# Antibody loops at the GspE N-terminal domain

The target was the type II secretion system protein GspE N-terminal domain-containing protein from Methylobacterium.

Target sequence: MATDRTINVLLRQGLLSQGDVDAVSDAIIATPSSRLVPVGAAHTLNLTRFLRTHAFVGKTLRDPDASLTLKKAALNKVILMAQLEVR

Starting antibody Fv, numbered sequentially along each chain: VH: QVQLQQSGPRLVRPSQTLSLTCAISGDSVNSKGVAWSWIRQSPSRGLEWLGRTYYYNKWNNDYAVSVKSRITVNPDTSRNQFTLQLNSVTPEDTALYYCARNRGWWPGGDNYFDYWGQGTLVTVSS VL: QSALTQPASVSGSPGQSITISCTGTSSDVGDLDGVSWYQQHPDKAPKVLLYELSKRPSGVSSRFSGSKSGNTASLTISGLQAEDQADYHCSSETNSNVIVFGGGTKLTVL

Predicted complex (target, then binder):
């Protein structure tokens, strides 16, 4: 059970909505210093681990020349693979 | 070449505020992708990170839990420097204080200190 | 007590390899992929040797390498030289936005 707590799995199970996914993506872009980001009512993303797993996304977020569109596109490529923890 | 030049008093009385300044040459205090940290060193506690300031959408601060209630780190873009204020000091705040350029302040980034000031030994005693 | 524990001292002979450990003692420290290492000679500011566990900044000798196993990060110095005699500090970012340092390790070259 612990190994199947990706956002993609939780969406398919109905435990998260697409709105929850959009909210966490927006929070990541807006609040770079948050290390633990809430996802829905019951889950948390460890942002440090996620960005280390997906180094390109981390690099894109901190690039001063990257547009908001590019940052969202980079996140969208990998956000469904994010492993969450139960709160 | 980046250089960090520290200034400030070396003796502070208990209950007063410790204030130090770090002047930056070869970089800008508001440069993207870097933060500006204060770190202190004592024989009993070794190196201790105290806090930092950086610009992302706005000026931000992160502070060590042990000093969070007493510390302020401020940028000064007009003088290209940043300052440490540590309120209500006790003799346990006696240490060698360093400023440092902090790369990689982002979560999961390359978080390290590549340039350090010369150090300022601050003694807190009556 | 520090969230990162280092041995107080290590020693080695010229030409040998030595390893300095840095062990996470708190769940807040996490997985140690962000560990950085600093060399400090007497009366000098620390100098970064490694960051993000094993990456070397430009100008740092390839004799310095980093790795981890479990909750312990390791700095390995190969081909030990007299000028390697110094204090060594590890550092990591915690999940709570705090940076912590280990207690430091004095390396003596015999």
């Amino acid at each position: 059970m612990a190994t199947d707590r990706t956002i993609n799995v939780l969406l398919r199970q109905g435990l998260l909505s697409q709105g929850d996914v959009d909210a966490v993506s927006d929070a990541i872009i807006a609040t770079p210093s948050s290390r633990l980001v809430p996802v829905g009512a019951a889950h948390t993303l460890n942002l440090t681990r996620f960005l280390r797993t997906h180094a390109f996304v981390g690099k894109t977020l901190r690039d001063p020349d990257a547009s908001l569109t590019l940052k969202k596109a980079a996140l969208n490529k990998v956000i469904l693979m994010a492993q969450l923890e139960v709160r | 070449q980046v250089q960090l030049q520290q200034s400030g008093p070396r003796l502070v009385r208990p209950s007063q505020t410790l204030s130090l300044t770090c002047a930056i040459s070869g970089d800008s205090v508001n440069s993207k992708g870097v933060a500006w940290s204060w770190i202190r060193q004592s024989p009993s506690r070794g190196l201790e990170w105290l806090g930092r300031t950086y610009y992302y959408n706005k000026w931000n601060n992160d502070y060590a839990v042990s000093v969070k209630s007493r510390i302020t780190v401020n940028p000064d873009t007009s003088r290209n420097q940043f300052t440490l204020q540590l309120n209500s000091v006790t003799p346990e705040d006696t240490a060698l204080y360093y400023c440092a350029r902090n790369r990689g302040w982002w979560p999961g980034g390359d978080n390290y200190f590549d340039y350090w000031g010369q150090g300022t030994l601050v003694t807190v005693s009556s | 007590q520090s969230a990162l524990t280092q041995p107080a001292s290590v020693s080695g002979s010229p030409g040998q390899s030595i390893t300095i450990s840095c062990t996470g003692t708190s769940s807040d420290v996490g997985d140690l992929d962000g560990v950085s290492w600093y060399q400090q000679h007497p009366d000098k500011a620390p100098k970064v040797l490694l960051y993000e566990l094993s990456k070397r900044p430009s100008g740092v000798s390839s004799r310095f390498s980093g790795s981890k196993s479990g909750n312990t990060a390791s700095l390995t110095i190969s081909g030990l030289q007299a000028e390697d005699q110094a204090d060594y500090h590890c550092s990591s970012e915690t999940n709570s936005n705090v940076i912590v340092f280990g207690g430091g390790t004095k390396l003596t070259v015999l």

Nothing here was measured experimentally; the structures and the effects on binding were all computational predictions.

## The loops around target P32

The first variant, heavy Y56→M in CDR-H2, was disfavored by the calculation. The tyrosine had rested against target P32 and hydrogen-bonded to the backbone of target I29, whereas the methionine variant could not be placed reliably. Methionine is hydrophobic but has neither a flat ring nor a hydroxyl, and either loss might have mattered. The starting design remained the current lead.

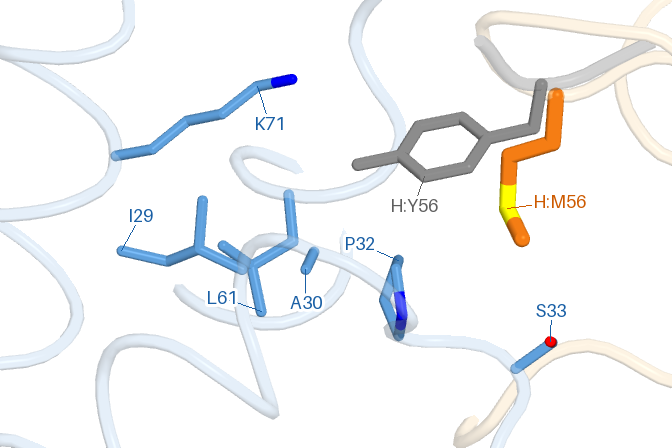
Heavy Y56→M, with the old side chain in gray, the new one in orange, and target residues including I29, A30 and P32 in blue. In every panel, a dashed line is a polar contact in that particular model; some don't hold up in repeat predictions, and the text doesn't count them.

Heavy P107→Y, in CDR-H3, outperformed the starting design in silico. The proline had lain against target P32, S33, R35 and L47. With tyrosine the pose shifted, and the new residue packed against target I28, I29, P32, L61 and R62. It hydrogen-bonded to the backbone of target I29, while its own backbone bonded to target R62 and to the backbone of target P32. Nearby, heavy W105 gained contact with target S33, and heavy W106 lost contact with target L61. The larger ring probably helped by reaching a hydrophobic patch that proline had left uncovered. This variant became the current lead.

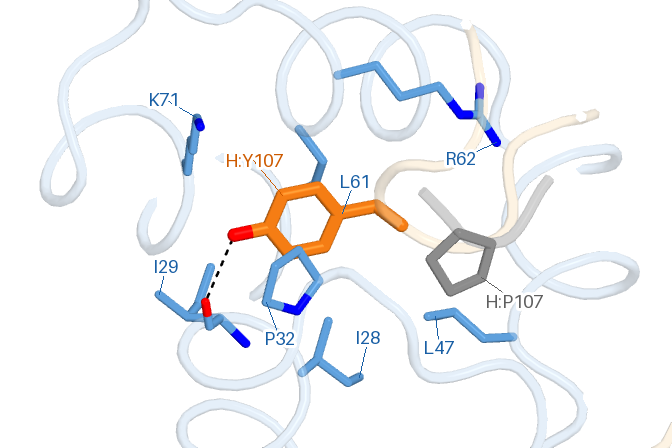
Heavy P107→Y among target I28, I29, P32, L61 and R62, with the old binder laid onto the new pose.

With heavy Y56→N added to that lead, the modelled interaction got much weaker. The tyrosine had been covering target A30 and P32 while keeping its bond to the I29 backbone, and no dependable pose emerged without it. Asparagine can form hydrogen bonds, but it was probably too short and polar to replace the ring.

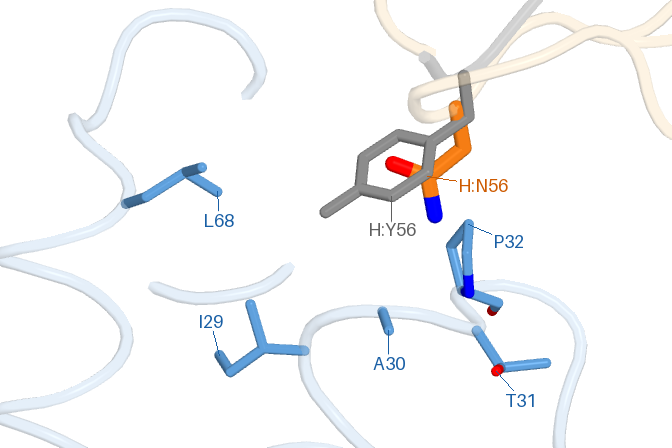
Heavy Y56→N near target I29, A30 and P32, with the variant laid onto the earlier pose.

The calculation strongly disfavored heavy W105→Q / light T94→N. In CDR-H3, the tryptophan had packed against target P32 and S33, while the threonine in CDR-L3 had only grazed target R35. The variant's placement was uncertain. Losing the broad indole surface was a plausible cause, although neither substitution was tested alone.

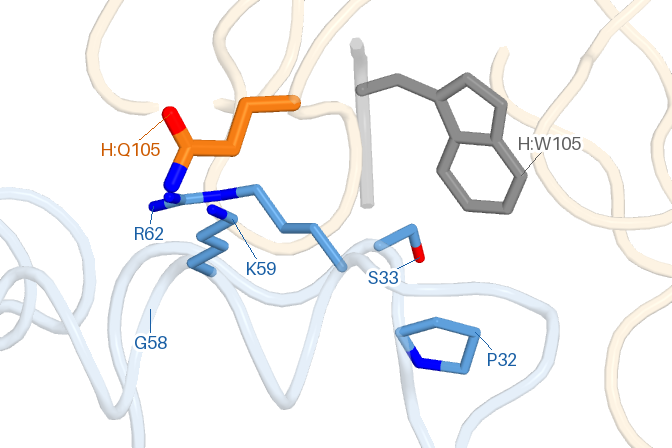
Heavy W105→Q beside target P32, S33 and R62, superimposed on the earlier pose.

## The interface rim and CDR-H2

Light N97→Y, in CDR-L3, was expected to reduce affinity sharply. This asparagine had bonded to the backbone of target S33 in the starting design, but had no steady partner in the current lead. The variant gave no trustworthy pose, and lost contacts did not explain the result.

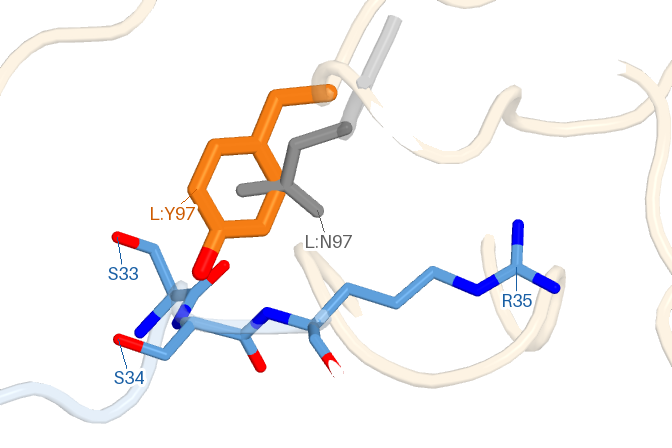
Light N97→Y near target S33, S34 and R35, superimposed on the earlier pose.

Heavy Y56→K underperformed the current lead by a wide margin in silico. In place of the tyrosine's contacts with target I29, A30 and P32, the model offered no settled arrangement. A flexible chain ending in a charge seemed a poor match for the small nonpolar surface of alanine and proline.

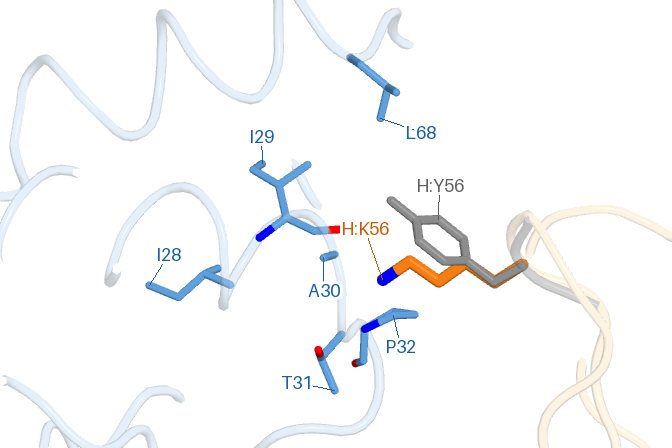
Heavy Y56→K beside target I29, A30 and P32, shown in the earlier pose.

The modelled interaction also became far weaker with heavy G33→W in CDR-H1. The glycine had made no lasting contact with the target, and the variant could not be positioned with confidence. Contacts therefore gave no explanation, though glycine fits tight spaces and backbone shapes that tryptophan cannot.

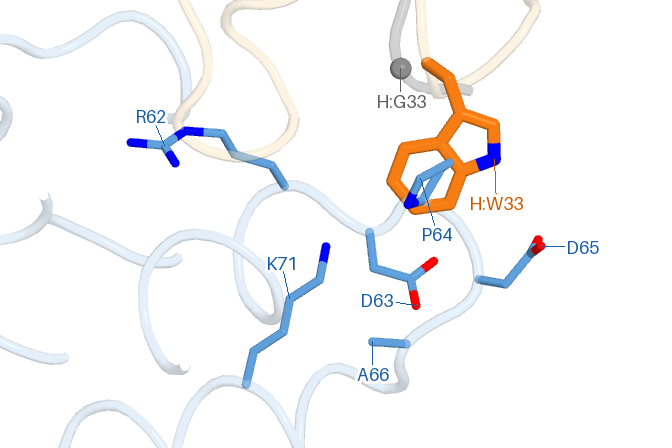
Heavy G33→W near target R62, D63, P64 and D65, shown in the earlier pose.

Heavy Y56→F left predicted affinity essentially unchanged. Phenylalanine lost the hydrogen bond to the backbone of target I29 but kept the packing against target A30 and P32. Set beside methionine, asparagine and lysine, this suggested that the aromatic ring did most of the work and the hydroxyl was dispensable. Aromatic faces often stack well against proline. The current lead kept its tyrosine.

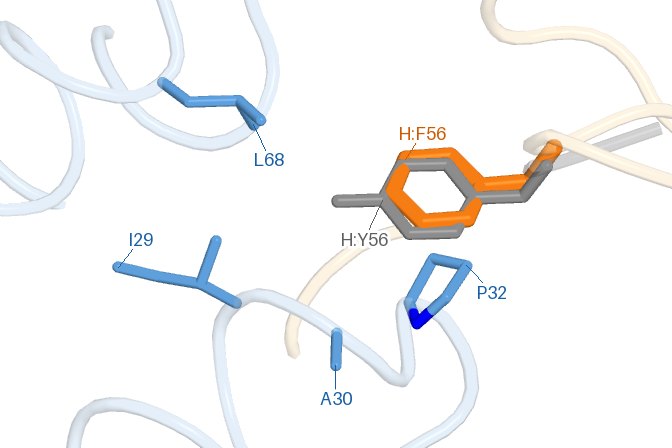
Heavy Y56→F with target I29, A30, P32 and L68.

Heavy R52→P / light D33→Y was heavily disfavored by the calculation. The arginine in CDR-H2 had only brushed target S33, and the aspartate in CDR-L1 had lain against target R52. No reliable pose was found afterward. Proline might have distorted the heavy-chain backbone, and tyrosine removed a negative charge beside a target arginine, but the two effects could not be separated.

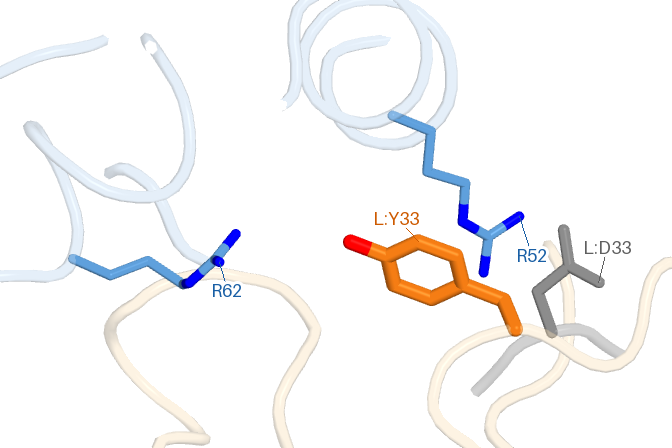
Light D33→Y with target R52 and R62.

A large drop in affinity was predicted for heavy G33→D / heavy Y56→N. The glycine had no steady contacts to lose, but the ring that covered target A30 and P32 was gone, and the binding geometry became uncertain. Since heavy Y56→N had been very damaging alone, this variant said little about the aspartate.

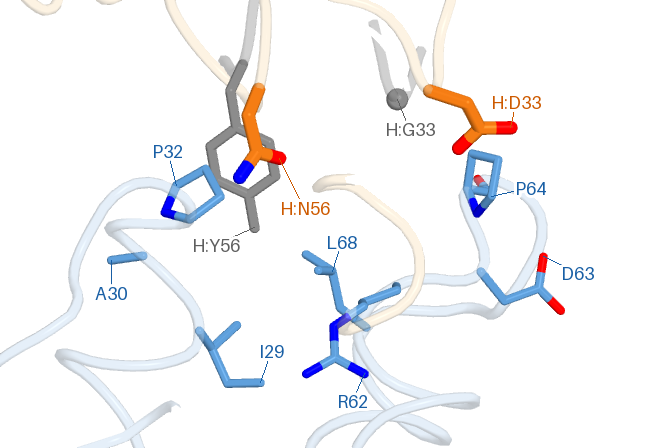
Heavy G33→D / heavy Y56→N near target I29, A30, P32, R62 and P64, laid onto the earlier pose.

## CDR-H3 and the neighboring light-chain loops

Heavy G108→E / light D31→S greatly underperformed in silico. The glycine's backbone had hydrogen-bonded to target T48, and the aspartate in CDR-L1 had formed a salt bridge with target R52. The variant had no well-defined pose. Crowding within CDR-H3, loss of the charge pair, or both could have been responsible.

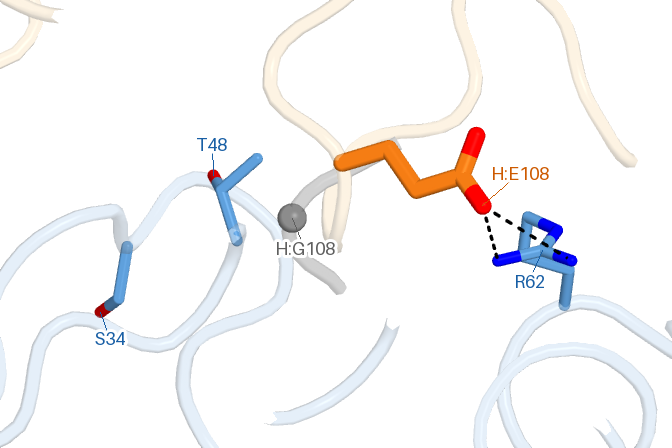
Heavy G108→E with target S34, T48 and R62.

Heavy Y107→R made the modelled interaction much weaker. The tyrosine had sat among target I28, I29, P32, L61 and R62, and the arginine variant found no convincing placement. Arginine is long enough to reach such a site, but it would presumably bring a positive charge onto hydrophobic side chains and close to target R62.

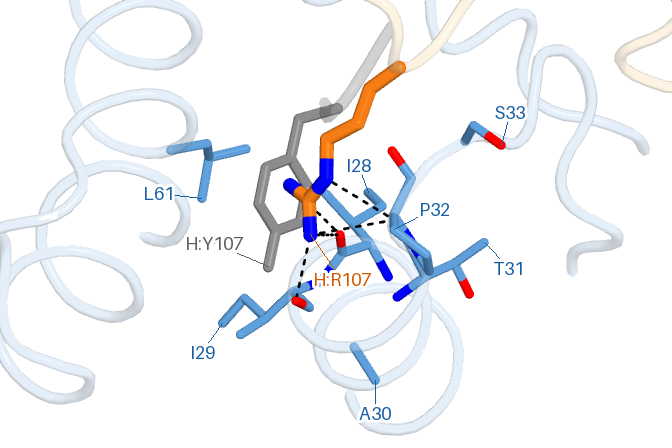
Heavy Y107→R among target I28, I29, P32 and L61.

The pair heavy Y107→Q / light E93→L was strongly disfavored by the calculation. It replaced the extensively packed tyrosine with a polar amide and removed a CDR-L3 glutamate that had lightly touched target R35 and T48. The resulting pose was unreliable. The earlier contacts made the tyrosine the likelier source of the loss, without clearing the leucine.

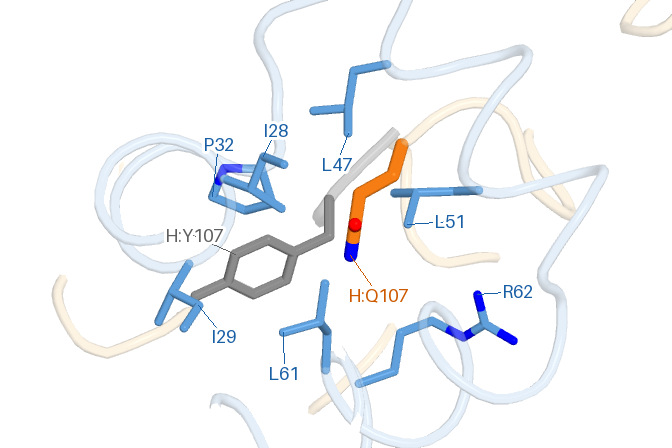
Heavy Y107→Q among target I28, P32, L47, L51 and L61.

Heavy W106→K was expected to reduce affinity. Tryptophan had packed against target P32 and R62, and its backbone had hydrogen-bonded to that arginine. Lysine retained only the contact with target P32. An indole can lie favorably along an arginine, whereas lysine offers less surface and a like charge, which may explain the loss.

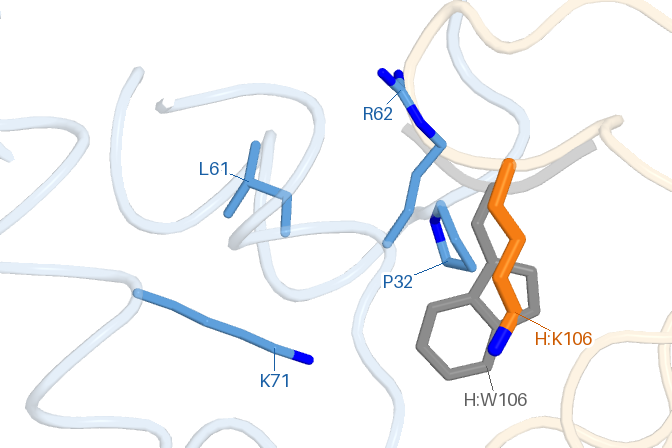
Heavy W106→K with target P32, L61, R62 and K71.

Heavy Y56→F / heavy Y107→K fell far below the current lead in silico. Both tyrosines had contacted target I29 and P32, and the variant could not be placed securely. Because the phenylalanine had been neutral alone, the lysine was the probable cause, in line with the result for arginine at that position.

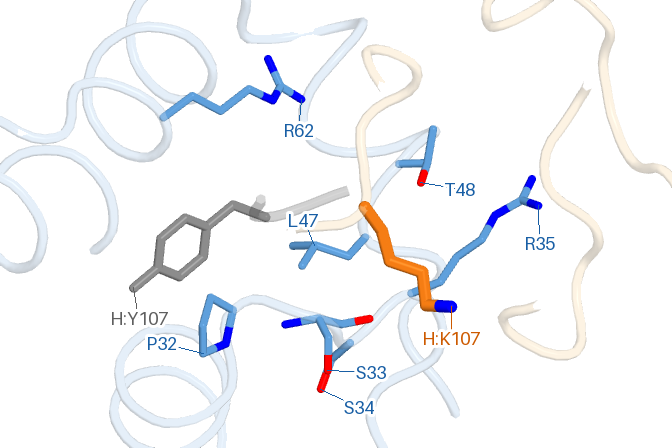
Heavy Y107→K near target P32, R35, L47 and R62, laid onto the earlier pose.

Heavy G109→L / light E93→H was strongly favored by the calculation. Where glycine had scarcely reached target R62, leucine packed against target T48, L51, R52 and R62, and its backbone hydrogen-bonded to target R52. Histidine settled against target R35, which the glutamate had only skimmed.

The effects spread to other residues. Heavy K32 gained a salt bridge with target D65, while heavy Y107 picked up target L47 and moved its hydrogen bond from the backbone of target I29 to that of I28. Target S33 lost a hydrogen bond from heavy Y54 and packing from heavy W105. Leucine plausibly filled space against the target's helices, and histidine may have offered the arginine a flat surface, but neither could be credited alone. Both substitutions joined heavy Y107 in the current lead.

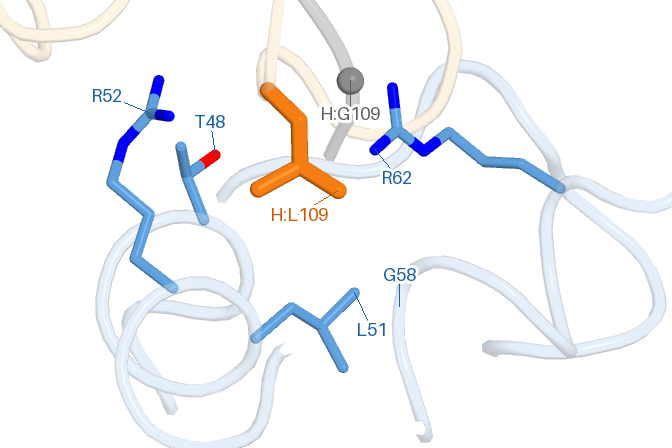
Heavy G109→L among target T48, L51, R52, G58 and R62.

Against this new lead, heavy G108→E / heavy D110→N gave a far weaker modelled interaction. Both original CDR-H3 residues had made only glancing contacts. The glutamate now packed against target R62 and formed a salt bridge with it, the asparagine hydrogen-bonded to target R52, and heavy W106 gained contact with target P64. However, light E52 in CDR-L2 lost its salt bridge with target R52. These contacts did not readily explain so large a decline, though loop strain or the cost of burying polar groups might have contributed. Neither substitution was kept.

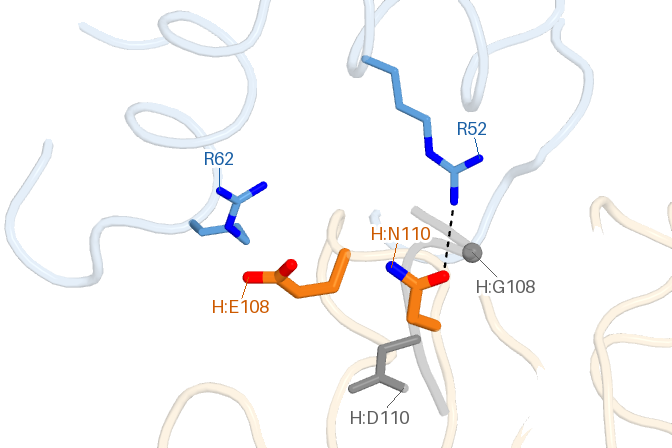
Heavy G108→E / heavy D110→N with target R52 and R62, the old binder laid onto the new pose.

## The interface as a whole

The best design carried heavy P107→Y / heavy G109→L / light E93→H. It far outperformed the starting design in silico, and its interface was predicted with moderate confidence.

Final sequences: VH: QVQLQQSGPRLVRPSQTLSLTCAISGDSVNSKGVAWSWIRQSPSRGLEWLGRTYYYNKWNNDYAVSVKSRITVNPDTSRNQFTLQLNSVTPEDTALYYCARNRGWWYGLDNYFDYWGQGTLVTVSS VL: QSALTQPASVSGSPGQSITISCTGTSSDVGDLDGVSWYQQHPDKAPKVLLYELSKRPSGVSSRFSGSKSGNTASLTISGLQAEDQADYHCSSHTNSNVIVFGGGTKLTVL

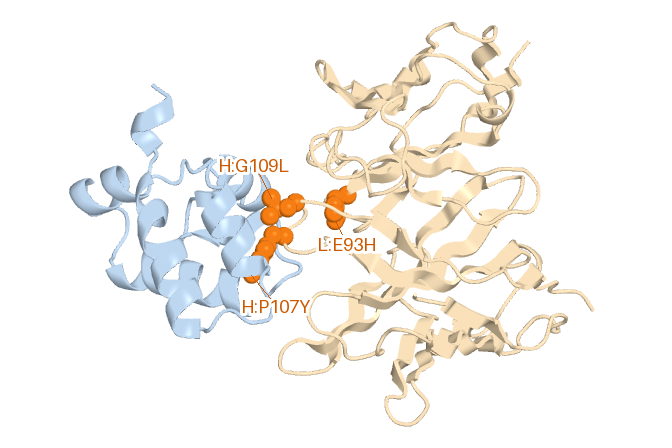
The whole final complex, with the target in pale blue, the binder in pale orange, and side chains that differ from the start as orange spheres.

The predictions favored a binder that surrounded target P32 with aromatic rings. Heavy position 56 accepted tyrosine or phenylalanine, and the tryptophans at heavy 105 and 106 were best retained, with more direct evidence for 106. Tyrosine at heavy 107 extended this cluster onto target I28, L47, L51 and L61. A hydrophobic leucine at heavy 109, against target T48 and L51, was favored together with histidine at light 93, against target R35.

Complementary charges bordered this modelled core. Light D31, D33 and E52 paired with target R52, and heavy K32 paired with target D65, although none of these was tested alone.

The calculations argued against exchanging the central rings for polar or positively charged side chains, and against tryptophan at heavy 33 or tyrosine at light 97. Both variants with glutamate at heavy 108 also fared poorly, as did the one with proline at heavy 52, each alongside another substitution. Overall, they favored broader aromatic and hydrophobic coverage by CDR-H3, with the acidic light-chain residues left in place around target R52.